Scientist: The target is a DUF2007 domain-containing protein from Bacteroidota, and the binder is a nanobody, numbered sequentially rather than by an antibody scheme.

Target: MEKNWTKVRTYTNEIKSEFLKQLLEQNDIPTVVMNKKDSSYLFGKIEIYVSDSLVAQAEKIIEEFESEKSLNWDED

Starting design: QVQLVESGGGLVQSGDSLRLSCTASGRISSISAIGWYRQAPGKRRELVADIFRSGFLYYADSVKGRFTISRDNTKDTVYLQMNSLKPEDTAVYYCNAFTFRTAEEYWGKGTQVTVSS

Computed backbone of the complex, before any changes:
């Protein structure tokens, strides 16, 4: 199967990037993390890619994570 | 927009404890993670501890077992309890708030922690 990959996010922090990768992969979305260094720019970028066919699913998972109440944060 | 204000830094002796506070205001309901970074003279800013919305906690290896990150009942203040402080913990400590959806980061102005031997 031939696939193209779509960049869904760009971060500067490895821990946040790895967390997102694990979140997406736990939801059966294969995820590629590319840490790009460019000597023409001062700092690296960490780019996060998913298959073109899974972009909508990945975006839904990210949105749901930010709307979900955490058990540790829900004080009502 | 999110504003972060740190407090609790100071000069202490090796082996002492300090508790840093970070108070958040503004649009904090969408924040995915709040954490602490530190920067020592001549070094890159490094992540010390994160508390994620999911409850996941991250600690740098250099602080595991000595530092504890926590959040209060209002979810607008995050603490870093720093025990058994060492001279190598000397740095400016910055509070950081991060969102996965937009990749936005918000930074406090930092608070100095100095640990004398």
């Amino acid at each position: 199967m031939e696939k193209n990959w779509t960049k869904v996010r760009t971060y500067t922090n490895e821990i946040k990037s790895e967390f997102l990768k694990q979140l997406l992969e736990q939801n059966d979305i294969p995820t590629v993390v590319m840490n790009k260094k460019d000597s023409s720019y001062l700092f690296g970028k960490i780019e996060i890619y998913v298959s073109d066919s899974l972009v909508a699913q990945a975006e839904k998972i990210i949105e749901e994570f930010e709307s979900e109440k955490s058990l540790n944060w829900d004080e009502d | 927009q999110v504003q972060l204000v740190e407090s609790g830094g100071g000069l202490v002796q090796s082996g002492d404890s300090l508790r840093l506070s970070c108070t958040a205001s503004g649009r904090i309901s969408s924040i995915s993670a709040i954490g602490w970074y530190r920067q020592a003279p001549g070094k890159r800013r490094e992540l010390v501890a994160d508390i994620f919305r999911s409850g996941f906690l991250y600690y740098a290896d250099s602080v595991k077992g000595r530092f504890t990150i926590s959040r209060d009942n209002t979810k607008d203040t995050v603490y870093l309890q720093m025990n058994s402080l060492k001279p190598e913990d000397t740095a400016v400590y910055y509070c950081n708030a991060f969102t996965f959806r937009t990749a936005e980061e918000y930074w406090g102005k930092g608070t100095q922690v100095t640990v004398s031997s």

How does it sit?

Colleague: CDR3 runs along the target's R9–Y11 strand, with binder F100 against target Y11, K16, F19, L20 and F65. In CDR2, D50 forms a salt bridge with target K16, while F52 and F56 rest on target F19. All structures and binding effects here are computed estimates, not measurements.

Scientist: Would one expect the F56W/T99I mutant to bind less well than the starting design?

Colleague: Yes, weaker binding is predicted. Originally F56 lies on target F19, and T99 in CDR3 grazes target E66. The mutant has no reliable pose, so contacts can't explain the loss.

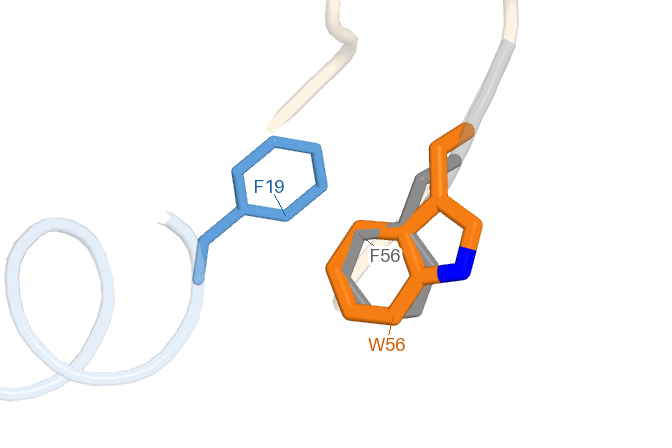
F56W near target F19, overlaid on the earlier pose, with the old side chain gray, the new one orange and target residues blue. Here and below, any dashes link polar atoms that lie close in one sampled model; some don't hold up in repeat predictions, and the text doesn't count them.

Scientist: True or false: S54N would outperform the baseline.

Colleague: True, by a large predicted margin. In CDR2, S54 touches target F65, whereas the longer asparagine also reaches target F19. Neighboring R53 gains a hydrogen bond to that F65's backbone, so the loop seems better seated. This becomes the baseline.

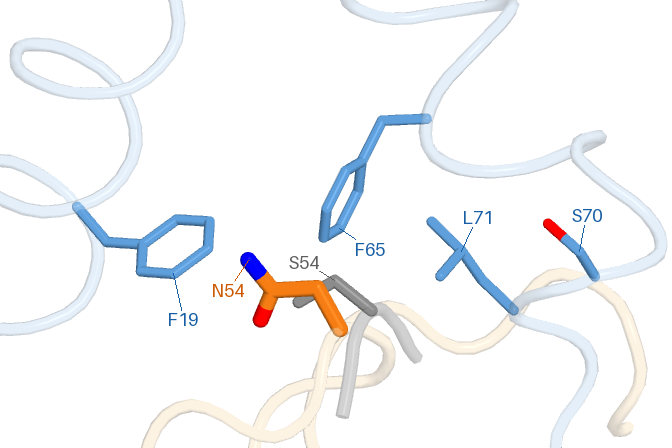
S54N with target F19, F65, S70 and L71.

Scientist: How would A103G change engagement with the target?

Colleague: Predicted engagement is about unchanged. Without its methyl group, this CDR3 residue nearly loses touch with target Y11, and binder R101 loses its salt bridge to target E66. Neither seems essential, and the baseline stays.

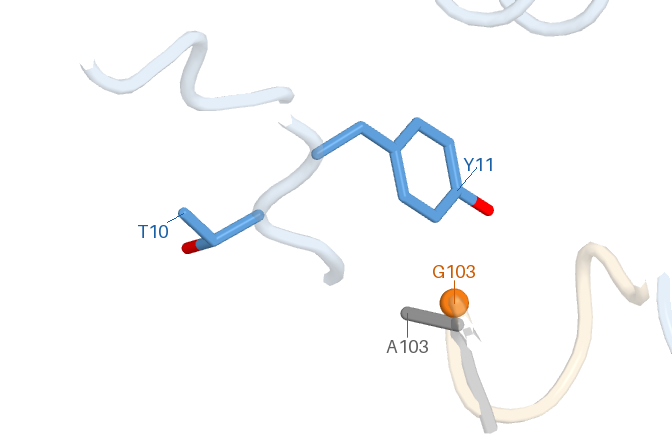
A103G with target T10 and Y11.

Scientist: Is N96Y/F98I likely to strengthen binding?

Colleague: No, it is predicted to weaken it greatly, leaving no dependable pose. In the baseline's CDR3, N96 skims target K16 and F98 lies against target Y11 and K16. Crowding by tyrosine or loss of the phenyl ring could each be responsible.

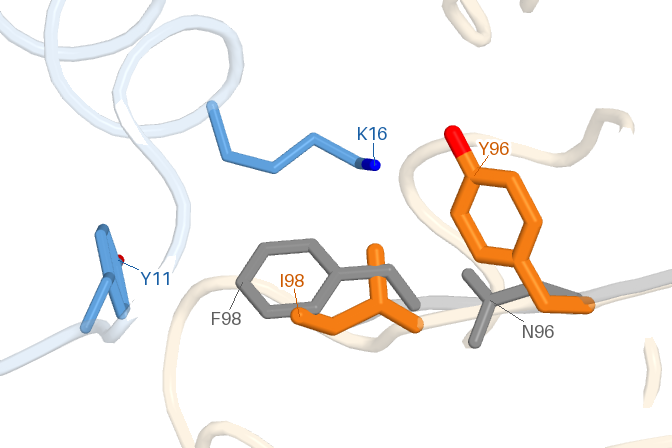
N96Y/F98I overlaid on the earlier pose, with target Y11 and K16.

Scientist: How would I34L change the interaction?

Colleague: It likely wouldn't change the predicted strength. Either isomer at this CDR1 position packs against target W73, so the branching seems unimportant. I34 stays.

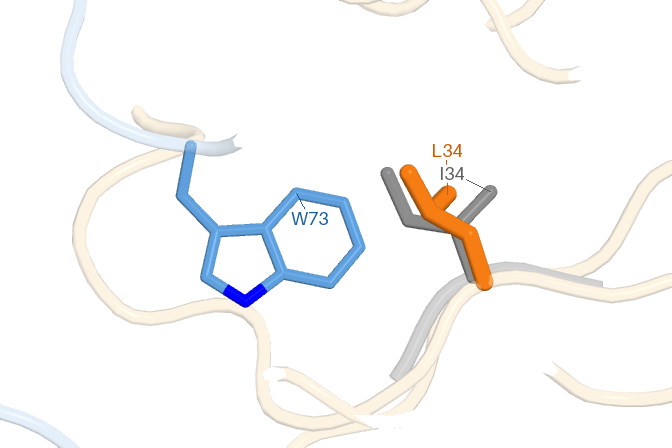
I34L with target W73.

Scientist: Would one expect D50W to bind less well than the baseline?

Colleague: Yes, much weaker binding is expected. Tryptophan gives up the salt bridge to target K16 and leans on target I15. The pose shifts, and binder Y37 also loses its hydrogen bond to that lysine. New nonpolar contact apparently can't replace the charge pair.

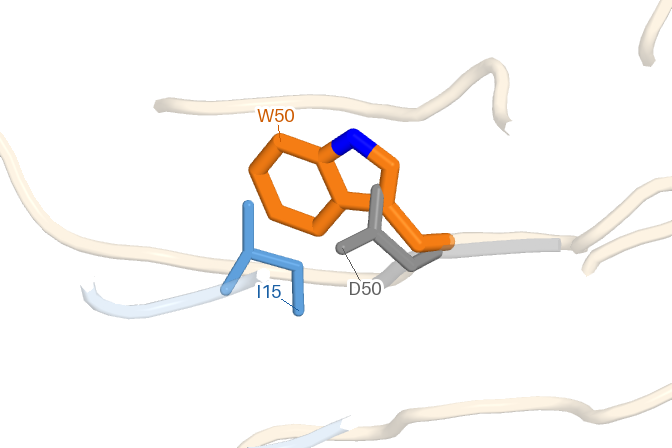
D50W with target I15, the old binder overlaid on the new pose.

Scientist: True or false: I28L/Y58L would beat the baseline.

Colleague: False, the two are predicted to tie. Residue 28 in CDR1 moves from target D74 to W73, while the smaller residue 58 in CDR2 largely lets go of target I15. The changes may be minor or may cancel, and neither is kept.

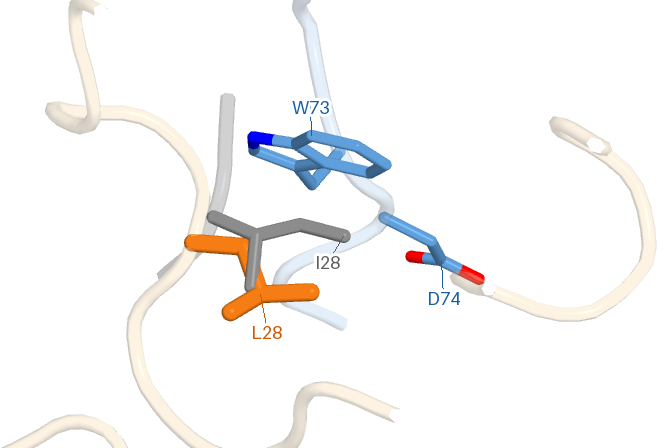
I28L with target W73 and D74.

Scientist: What would S32G/F52L do to engagement?

Colleague: It stays about level in the prediction. In CDR1, S32 touches target F65 and hydrogen-bonds to target E66, whereas glycine keeps only a backbone bond to the latter. Leucine at 52 loses target K16 but still covers F19, which may be enough. The baseline stands.

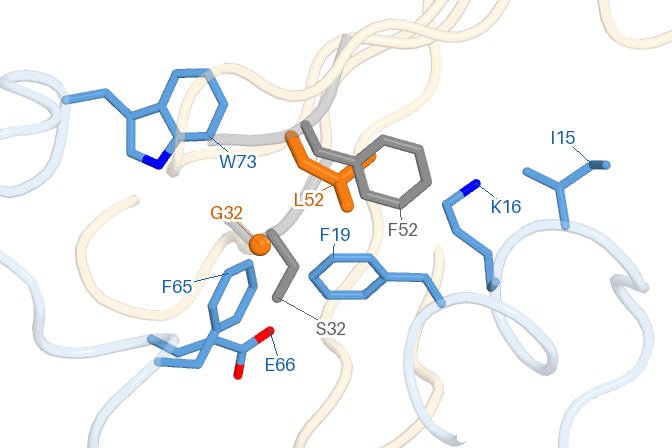
S32G/F52L with target I15, K16, F19, F65, E66 and W73.

Scientist: Is S32I/R101D likely to improve binding?

Colleague: No, predicted binding falls sharply, and no convincing pose emerges. R101 in CDR3 forms salt bridges with target E63 and E66, which could repel an aspartate. But isoleucine also removes the hydroxyl of S32 beside that same E66, so the cause is unresolved.

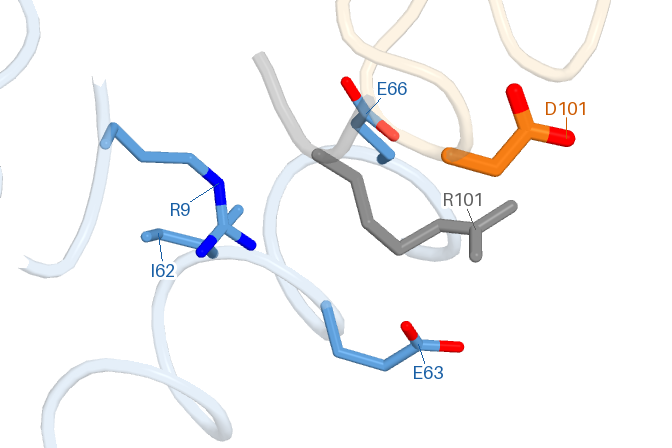
R101D overlaid on the earlier pose, with target R9, I62, E63 and E66.

Scientist: How would F52I/F98W affect the interaction?

Colleague: It would weaken it greatly, according to the prediction, with no trustworthy pose. The two phenylalanines flank target K16, with F52 also on target F19 and F98 on target Y11. Since leucine was tolerated at 52, I suspect tryptophan's bulk or isoleucine's branching, but neither is isolated.

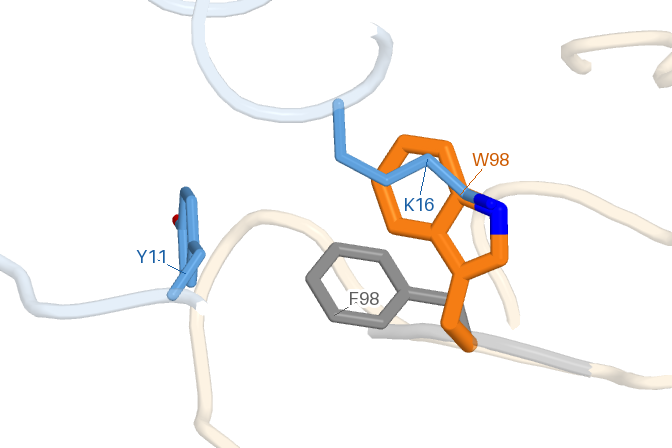
F98W overlaid on the earlier pose, with target Y11 and K16.

Scientist: Is I51F/R101L expected to bind less well than the baseline?

Colleague: No, comparable binding is predicted. In CDR2, phenylalanine at 51 loosens the contact with target W73. Leucine at 101 loses the salt bridges but keeps the backbone hydrogen bonds to target R9 and E66, and packs against target I62, E63 and E66. Positive charge seems dispensable here, though the baseline is unchanged.

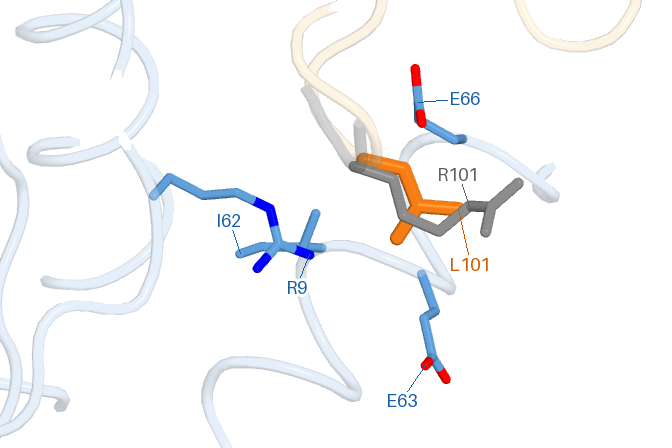
R101L with target R9, I62, E63 and E66.

Scientist: True or false: A103Y would outperform the baseline.

Colleague: False, it is predicted to underperform badly. Tyrosine keeps alanine's contact with target Y11 and adds a hydrogen bond to target T12, but binder I31 loses its backbone bond to target W73. The local contacts don't explain the drop, though the ring's bulk may disturb the fit.

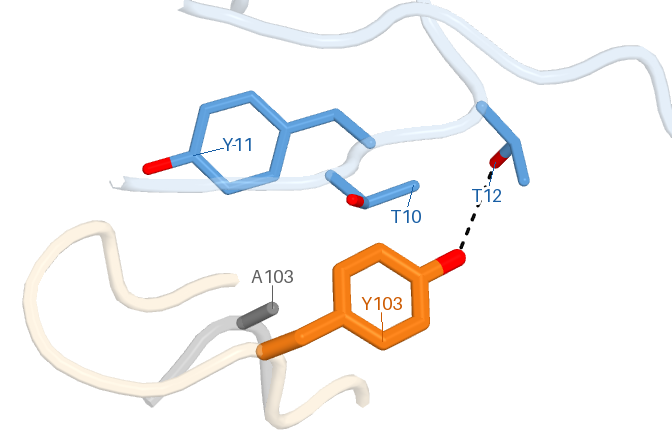
A103Y with target T10, Y11 and T12.

Scientist: How would F100P/R101E change engagement?

Colleague: It weakens predicted engagement severely, and the pose becomes uncertain. F100 sits among the target's nonpolar side chains while its backbone bonds to target R9, Y11 and E66. Proline lacks both the aromatic ring and the backbone NH, and glutamate puts a negative charge near target E63 and E66. Either could be enough.

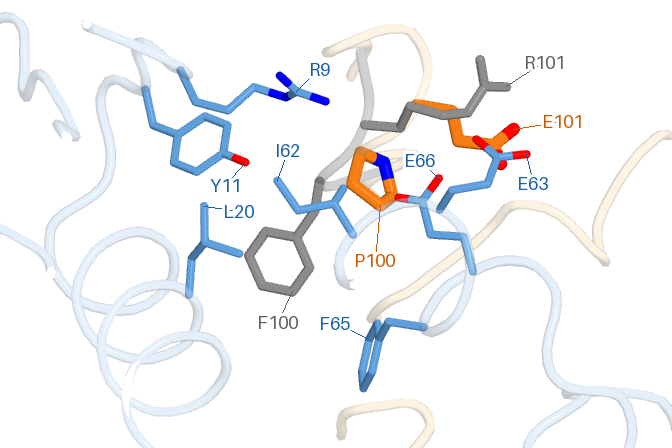
F100P/R101E overlaid on the earlier pose, with target R9, Y11, L20, I62, E63, F65 and E66.

Scientist: Is F56W/T99I likely to strengthen binding with N54 in place?

Colleague: Yes, stronger binding is predicted, and this becomes the baseline. Where F56 meets only target F19, the broader tryptophan extends along that helix to Q22, L23 and Q26. Residue 99 still only brushes target E66, so W56 is the likelier contributor, though it isn't tested alone. The same pair fared worse with S54, suggesting that it depends on how N54 seats CDR2.

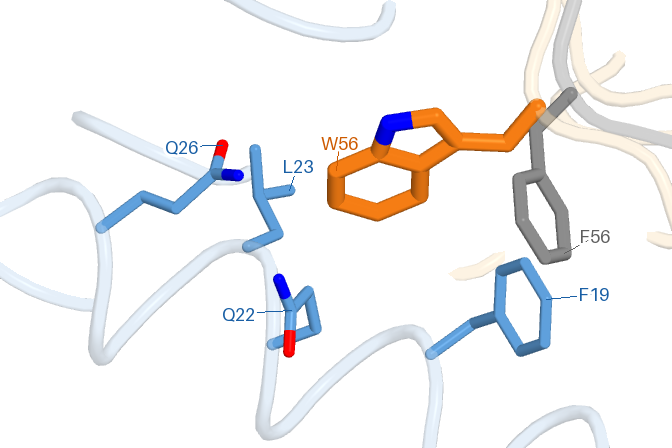
F56W with target F19, Q22, L23 and Q26.

Scientist: How would A103V change the interaction?

Colleague: A large weakening is predicted. Valine touches target Y11 as alanine does, but binder S30, S32 and W56 lose contact with target E66, F65 and Q22, respectively. Taken with the glycine and tyrosine mutants, this suggests little room beyond a methyl group.

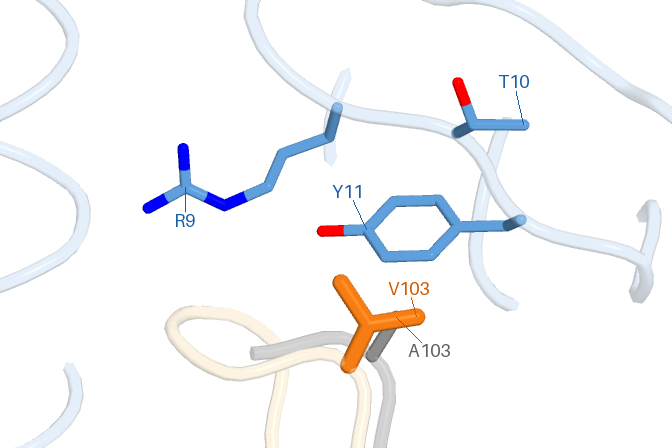
A103V with target R9, T10 and Y11.

Scientist: Would one expect D50Q to bind less well than the baseline?

Colleague: Yes, far weaker binding is expected. Neutral glutamine loses the salt bridge to target K16 and only grazes target Q22. The pose shifts, and binder Y37 loses its hydrogen bond to target N13. As with tryptophan, removing the short acidic side chain appears to unseat the binder.

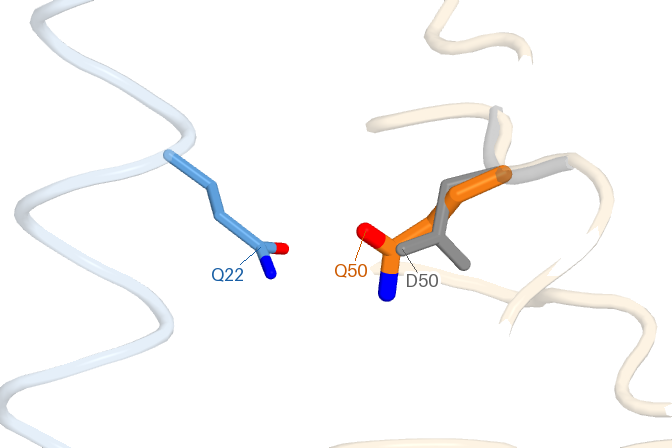
D50Q with target Q22, the old binder overlaid on the new pose.

Scientist: Which design comes out best?

Colleague: The one carrying S54N/F56W/T99I. It is predicted to bind far better than the start, with moderate confidence in its interface.

Final design: QVQLVESGGGLVQSGDSLRLSCTASGRISSISAIGWYRQAPGKRRELVADIFRNGWLYYADSVKGRFTISRDNTKDTVYLQMNSLKPEDTAVYYCNAFIFRTAEEYWGKGTQVTVSS

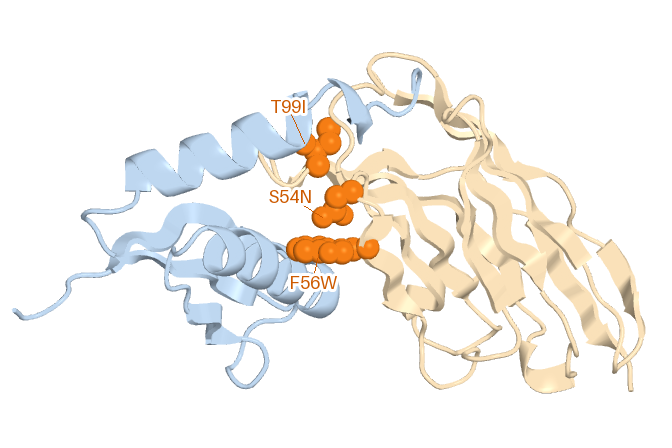
The final complex, with the target pale blue, the binder pale orange and side chains that differ from the start as orange spheres.

Scientist: So what does this target want from a binder?

Colleague: The predictions favor aspartate at binder position 50, paired with target K16, and a small residue at 103 beside target Y11. They favor asparagine at 54 against target F65 and, with that in place, tryptophan at 56 along the F19 helix, accompanied by I99.

F98 and F100 are worth keeping for their packing around target Y11, as are the CDR3 backbone bonds to that strand, although those residues were only changed in pairs. Position 52 appears to need nonpolar cover for target F19, from phenylalanine or leucine. Position 101 accepts arginine or leucine, and the nonpolar residues around target W73 tolerate some swapping.

The predictions argue against replacing D50, enlarging A103 and, less certainly, putting proline at 100 or an acid at 101, next to the target's glutamates.